Mutating a minibinder against intestinal fatty acid-binding protein

The target was intestinal fatty acid-binding protein.

Target sequence: MAFDGNWKVDRSENYEKFMEQMGINIMKRKLGAHDNLKITIQQEGNKFTVKESSTFRNVEIIFMLGVNFEYSLADGTELSGTWNLEGNKLVGKFNRKDNGKELKAFREIVGDELIQTYIYEGVEAKRIFKRV

Starting binder sequence: QLLRPDIPRFDADDPNATPEEAYEFFEIVADAGPEDFNSNDAMVQVLEGQLGLLERAQSKAKDKEALEVLKDILRETIAEVKAQ

Computed backbone of the complex, before any changes:
């Protein structure tokens, strides 16, 4: 499947500003900016298994397209929402449990790169991954 | 009085600090927000102390790469706080 593989973050765009908008403190923002994040994605039909591995945290997420699930970000922010496929793009629509505000996320393959986009309260950030 | 009163104090200048002690103190500092420091100068002082602690513990660390990452994070944080 198009997203399947082992991915390592190569670079980020506006990620610290996005984390600041999310209310994440400066130390946690720097931790996030240097997390050496790797993700393993395996898709089986509508089921996704995503393993996230960083310097300080490992987590496994299993979700079904269109089915609500809960996820905790590395800083402890709790989210509830869904991933869906729209063409070749994964579209994530989540709300924060602490204030109800919407966090949008996207995953798209462009060439050999996985582009993960976040939008929160008018701030857009990207994390660009390469296959490993 | 650089941190909240309920945060355990650790001697960041201890030349005999172990990597485990340095890592534990880093986690406490990393969970602290800007509001947990009395000033930007106080925050910088704690972060510089933490950086020194990691430097002294580096040769004894089981995971030297993780300590290098933590030191880089501290350097960037110190620079950003000083620029405010």
């Amino acid at each position: 499947m198009a997203f399947d593989g082992n991915w390592k973050v190569d670079r980020s765009e506006n990620y610290e500003k996005f984390m600041e908008q999310m209310g994440i403190n400066i130390m946690k923002r720097k931790l996030g900016a240097h997390d050496n994040l790797k993700i393993t994605i395996q898709q089986e039909g509508n089921k996704f298994t995503v393993k996230e591995s960083s310097t300080f945290r490992n987590v496994e997420i299993i979700f079904m397209l269109g089915v609500n699930f809960e996820y905790s970000l590395a800083d402890g922010t709790e989210l509830s929402g869904t991933w869906n496929l729209e063409g070749n793009k994964l579209v994530g629509k989540f709300n924060r449990k602490d204030n109800g505000k919407e966090l949008k996320a996207f995953r798209e393959i462009v060439g050999d790169e996985l582009i993960q986009t976040y939008i929160y309260e008018g701030v857009e950030a990207k994390r660009i991954f390469k296959r490993v | 009085q650089l941190l909240r009163p309920d945060i355990p104090r650790f001697d960041a200048d201890d030349p005999n600090a172990t990597p485990e002690e340095a890592y534990e103190f880093f986690e406490i500092v990393a969970d602290a927000g800007p509001e947990d420091f009395n000033s930007n100068d106080a925050m910088v002082q704690v972060l510089e102390g933490q950086l020194g602690l990691l430097e002294r513990a580096q040769s004894k660390a089981k995971d030297k790469e993780a300590l290098e990452v933590l030191k880089d994070i501290l350097r960037e944080t110190i620079a950003e706080v000083k620029a405010q």

All structures and outcomes here were computed, and none was measured in an experiment.

The first mutant, T to Y at position 77 in the binder's third helix, gave a predicted loss against the starting design. The threonine had rested against target I26 and M27, whereas the mutant could not be placed reliably. An aromatic ring may be too bulky for this spot.

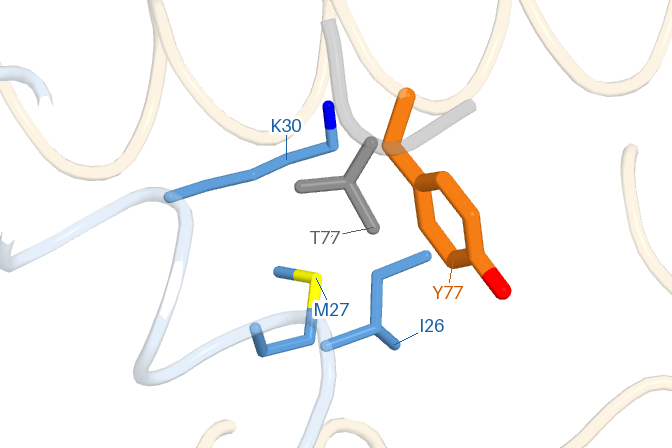
T to Y at position 77, with the old side chain in gray, the new one in orange and target I26, M27 and K30 in blue. Only one of the repeated predictions is pictured each time, with dashes for its possible hydrogen bonds; a bond that most other predictions lack is treated as absent in the text.

Changing A to I at position 32, in the first helix, left the prediction essentially unchanged. Alanine had made no lasting contact and isoleucine only grazed target M27, so the added hydrophobic surface probably had little to cover.

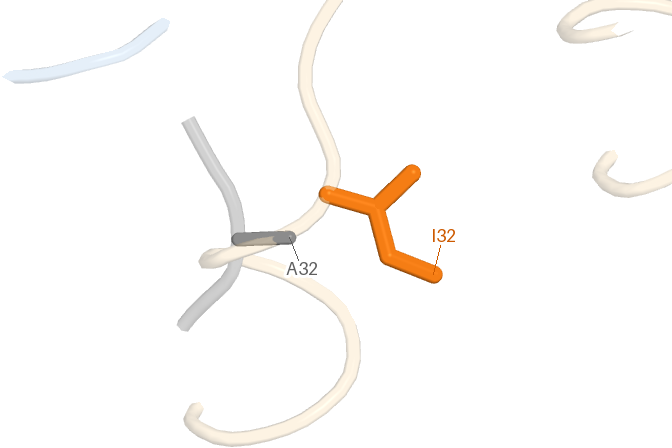
A to I at position 32, with no target residue near enough to draw.

I to T at position 73, in the third helix, brought a predicted gain. Isoleucine had touched target K30, L31 and H34. Threonine kept K30 and L31 but let go of H34, and binder V69 now reached target T55. A small, polar side chain may let this helix settle more comfortably. This mutant became the current lead.

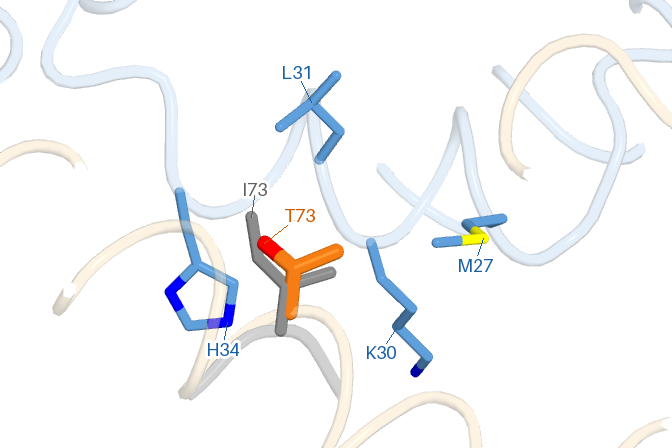
I to T at position 73, with target M27, K30, L31 and H34.

The next mutant combined L to D at position 47, in the second helix, with E to Q at position 76, in the third, and suffered a large predicted loss. Binder L47 had brushed target M27, while E76 had lain against target K30 and hydrogen-bonded to H34. No dependable binding arrangement emerged. Putting a charge in a hydrophobic position or removing one beside a lysine could each be costly, but their effects were not separated.

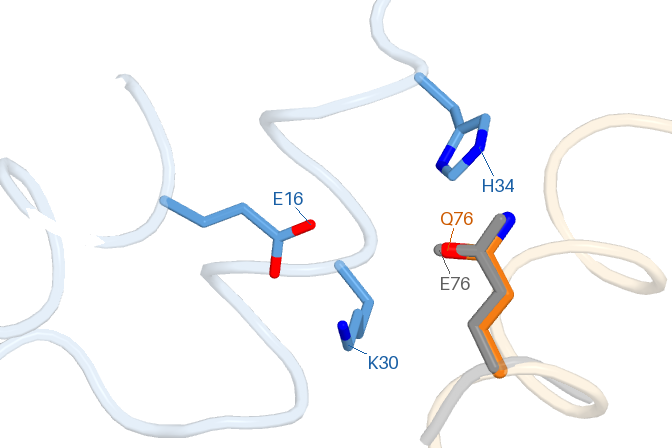
E to Q at position 76, with target E16, K30 and H34.

E to R at position 80, late in the third helix, also produced a large predicted loss. Despite the like charge of target E16 nearby, the glutamate had formed salt bridges with target R29 and K30. The mutant's placement was uncertain, plausibly because arginine turned that attraction into repulsion.

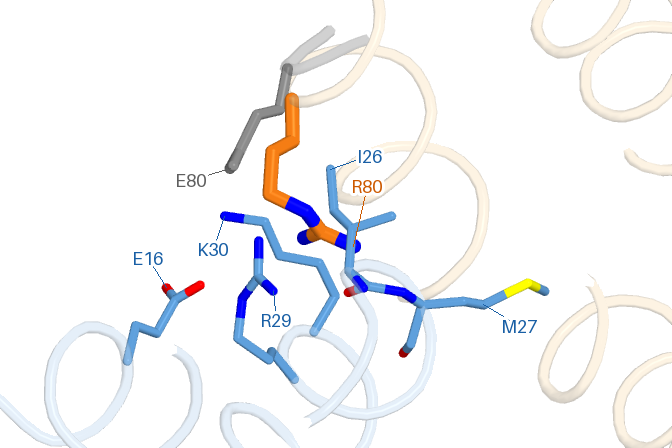
E to R at position 80, overlaid on the earlier design's pose, with target E16, I26, M27, R29 and K30.

With A to K at position 66, in the third helix, came a large predicted gain. Alanine had scarcely reached target loop residues T55 and F56, whereas lysine lay against both. Binder E65 also gained contact and a hydrogen bond with target T55, and binder P34 met target M27. Lysine's long hydrocarbon stem can cover nonpolar surface, which may have mattered more than its charge. The mutation joined T73 in the current lead.

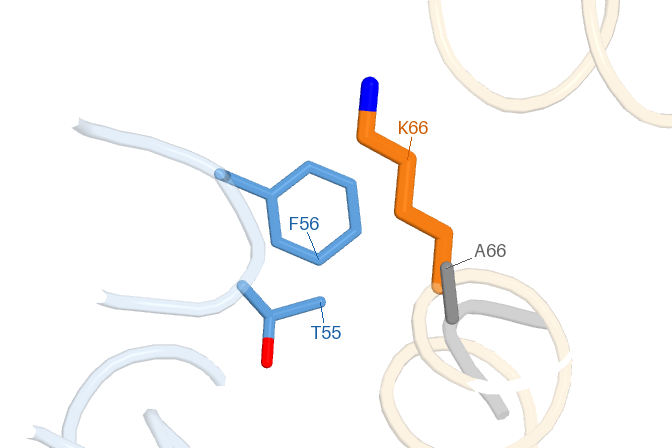
A to K at position 66, with target T55 and F56.

Pairing D to N at position 72 with E to W at position 80, both in the third helix, led to a large predicted loss. Asparagine gave up the aspartate's contact with target H34. Tryptophan still touched target I26 but could not form the salt bridges to R29 and K30. Contacts shifted elsewhere too: binder loop residues P34 and F37 lost theirs, while E76 gained a salt bridge to target K30. Losing E80 was a likely cause, though position 72 may have contributed.

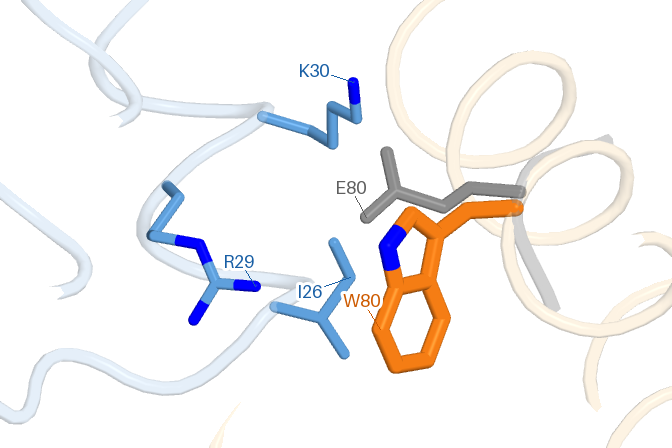
E to W at position 80, with target I26, R29 and K30.

V to L at position 29, in the first helix, together with D to A at position 72 yielded a predicted gain. Leucine skimmed target M27 as valine had, alanine kept the contact with target H34, and binder P34 slipped off target M27. These contacts did not explain the gain, and neither mutation could be credited alone. Both were carried into the current lead.

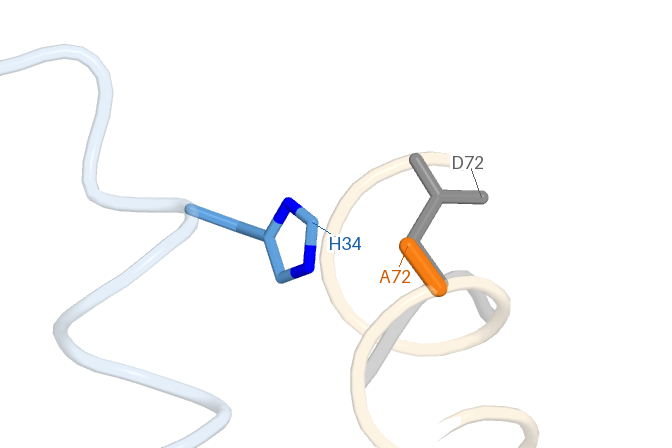
D to A at position 72, with target H34.

M to G at position 43, in the second helix, plus A to L at position 72 caused a large predicted loss. Glycine removed the methionine's packing against target M27, while leucine still met target H34. Binder E65 and V69 stopped packing against target T55, although new contacts formed with target M27 and F56. Glycine can leave a cavity and loosen a helix, and leucine may have shifted the fit, so either could have been responsible.

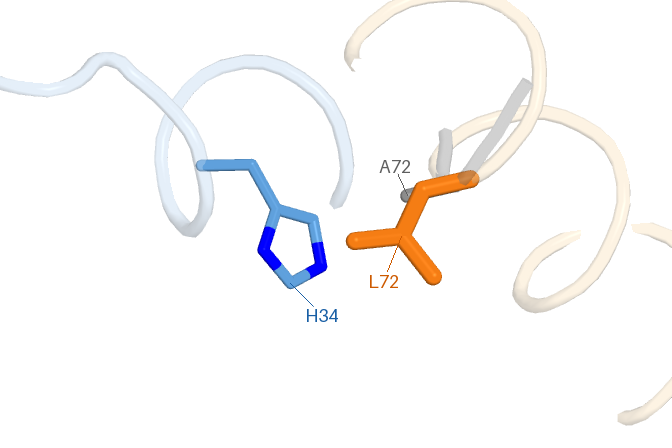
A to L at position 72, with target H34.

Near the binder's C-terminus, E to I at position 80 and V to L at position 81 together gave a large predicted loss. Isoleucine preserved packing against target I26 and K30, but the salt bridges disappeared. Leucine lost the valine's faint contact with target I26, and binder F37 left target M27. Although both positions changed, the result suggested that packing could not substitute for negative charge at position 80.

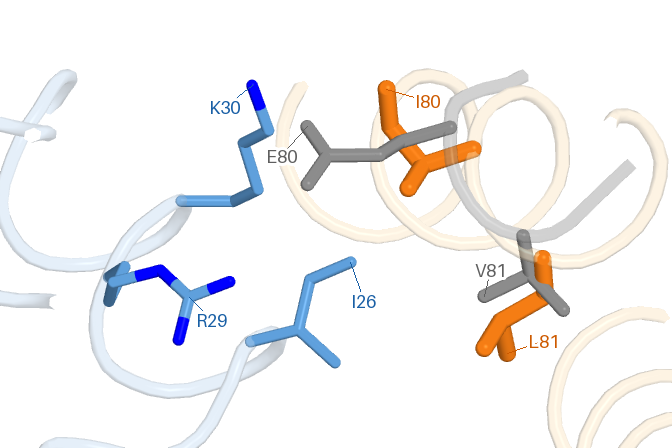
E to I at position 80 and V to L at position 81, with target I26, R29 and K30.

For E to V at position 27, in the first helix, combined with T to L at position 73, the outcome was a large predicted loss. Valine dropped a marginal contact with target F56, and leucine reached target H34, as the original isoleucine had. Binder E65 lost its hydrogen bonds to target N36 and T55, and binder M43 came off target M27. New contacts from binder A30 and E76 apparently did not compensate.

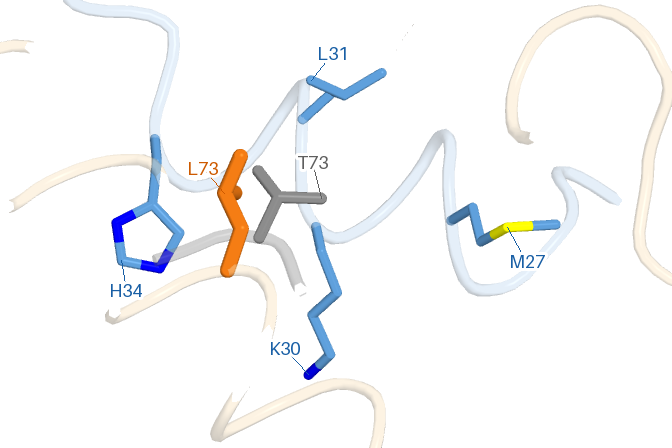
T to L at position 73, with target M27, K30, L31 and H34.

L to F at position 53, in the second helix, along with T to V at position 73 made no appreciable difference to the prediction. Neither residue at position 53 engaged the target steadily. Valine added target H34 to the contacts with K30 and L31, and binder E27 settled against target F56. Extra contact brought no evident benefit, and the current lead stayed.

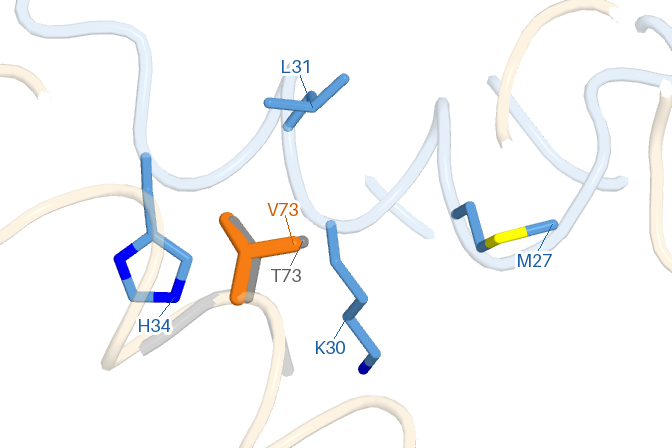
T to V at position 73, with target M27, K30, L31 and H34.

A mutant carrying L to K at position 29 and, in the third helix, E to L at position 65 showed a large predicted loss. Lysine lost the light touch on target M27. The glutamate had hydrogen-bonded to target N36 and T55, which a leucine side chain cannot do, and L65 merely brushed N36. Binder F37 and A72 also lost contacts, while L47 and L70 gained some. The missing hydrogen bonds offered a plausible explanation.

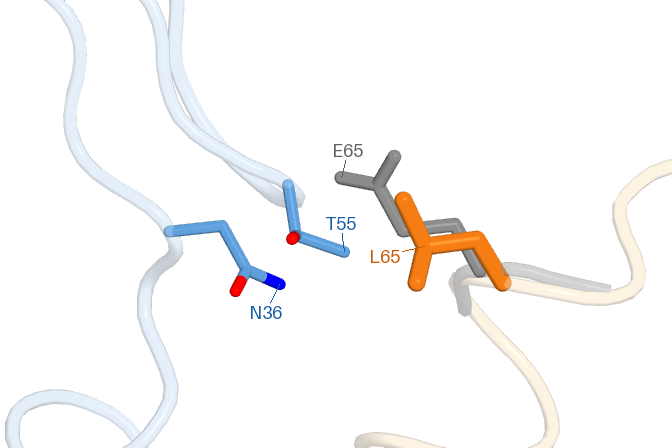
E to L at position 65, with target N36 and T55.

On its own, E to S at position 65 resulted in a large predicted loss. Serine held no stable contact where glutamate had bonded to target N36 and T55. Its hydroxyl can form hydrogen bonds, so polarity alone seemed insufficient without glutamate's reach or charge.

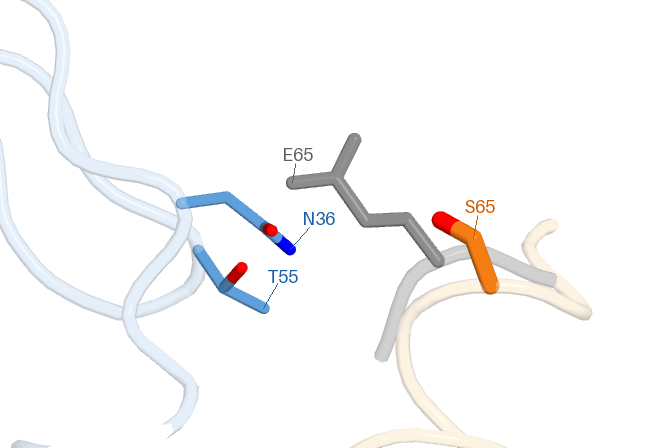
E to S at position 65, with target N36 and T55.

E to D at position 76 was roughly neutral in the prediction. Aspartate stopped packing against target H34 but kept the hydrogen bond to it, and added a salt bridge to target K30. Either acid seemed to suit the site, and the current lead retained glutamate.

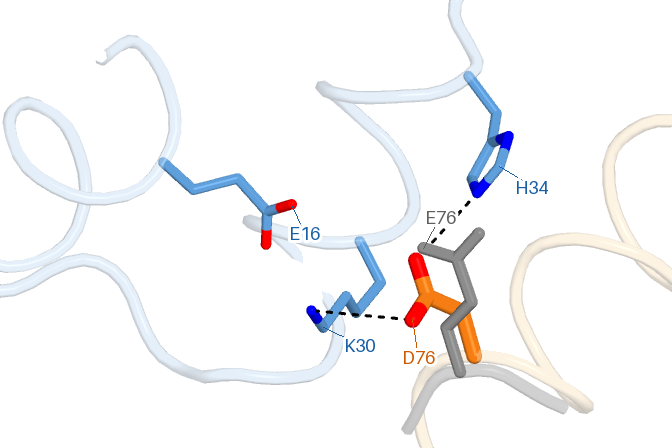
E to D at position 76, with target E16, K30 and H34.

T to V at position 73, this time alone, gave a predicted loss. Valine again reached target H34, and binder E65 no longer packed against target T55. Valine is close to threonine in shape but has a methyl in place of the hydroxyl, which suggested that polarity helped here. The contacts did not clearly explain why valine had been tolerated alongside binder F53.

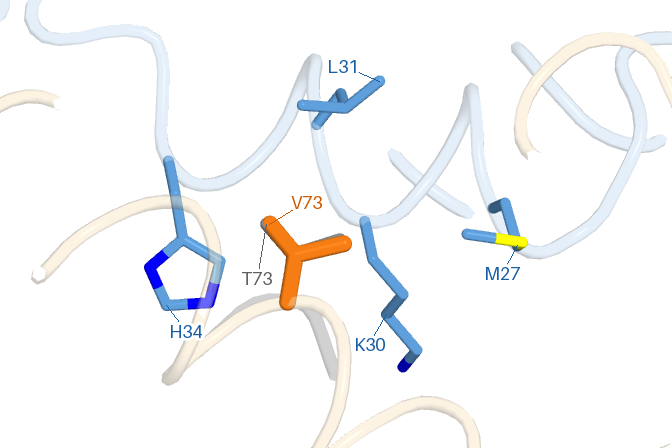
T to V at position 73, with target M27, K30, L31 and H34.

After A to S at position 72, the prediction held about level. Both small side chains rested against target H34, and the hydroxyl appeared to add little. Alanine was kept.

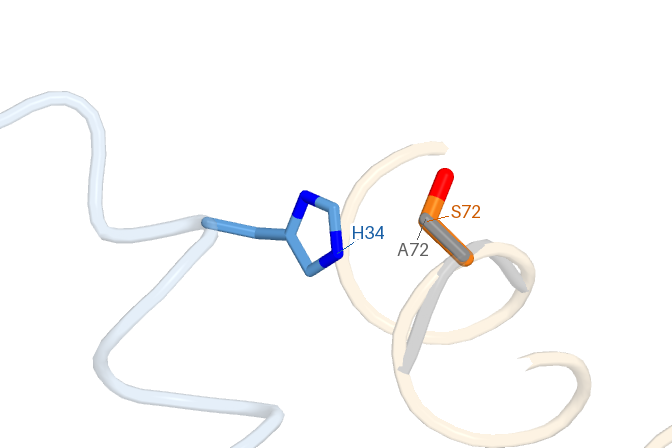
A to S at position 72, with target H34.

The best design overall carried V to L at position 29, A to K at position 66, D to A at position 72 and I to T at position 73. It showed a large predicted gain over the start, and its interface was modelled with confidence.

Final binder sequence: QLLRPDIPRFDADDPNATPEEAYEFFEILADAGPEDFNSNDAMVQVLEGQLGLLERAQSKAKDKEKLEVLKATLRETIAEVKAQ

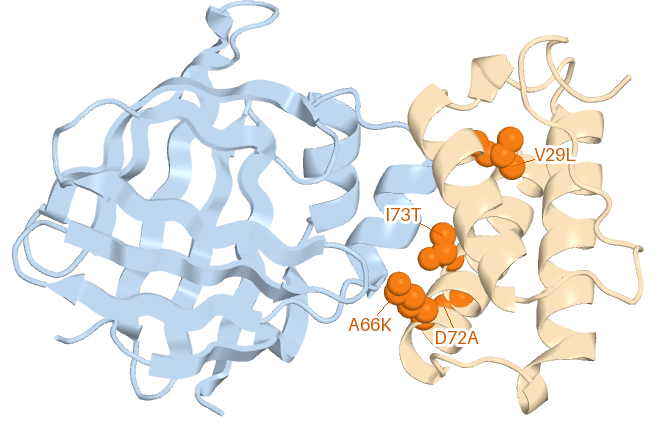
The final complex, with the target in pale blue, the binder in pale orange and the side chains that differ from the start as orange spheres.

The predictions favored a binder whose third helix carried most of the interface. At one end, they favored glutamate at position 65 to hydrogen-bond with target N36 and T55, with the long K66 and hydrophobic V69 lying against target T55 and F56. In the middle, they favored a small residue at position 72 beside target H34, and threonine at position 73 against target K30 and L31. Farther along, they favored either acid at position 76, a compact threonine at position 77 beside target I26, and glutamate at position 80 to pair with target R29 and K30. Outside that helix, the hydrophobic binder residues F26, F37 and M43 gathered around target M27, while A30 and P34 met target N25.

The predictions disfavored serine at position 65, tyrosine at position 77, arginine at position 80 and, in most settings, a hydrophobic replacement for T73. On the weaker evidence of paired mutations, they also argued against hydrophobic residues at positions 65 and 80, glycine at position 43 and aspartate at position 47.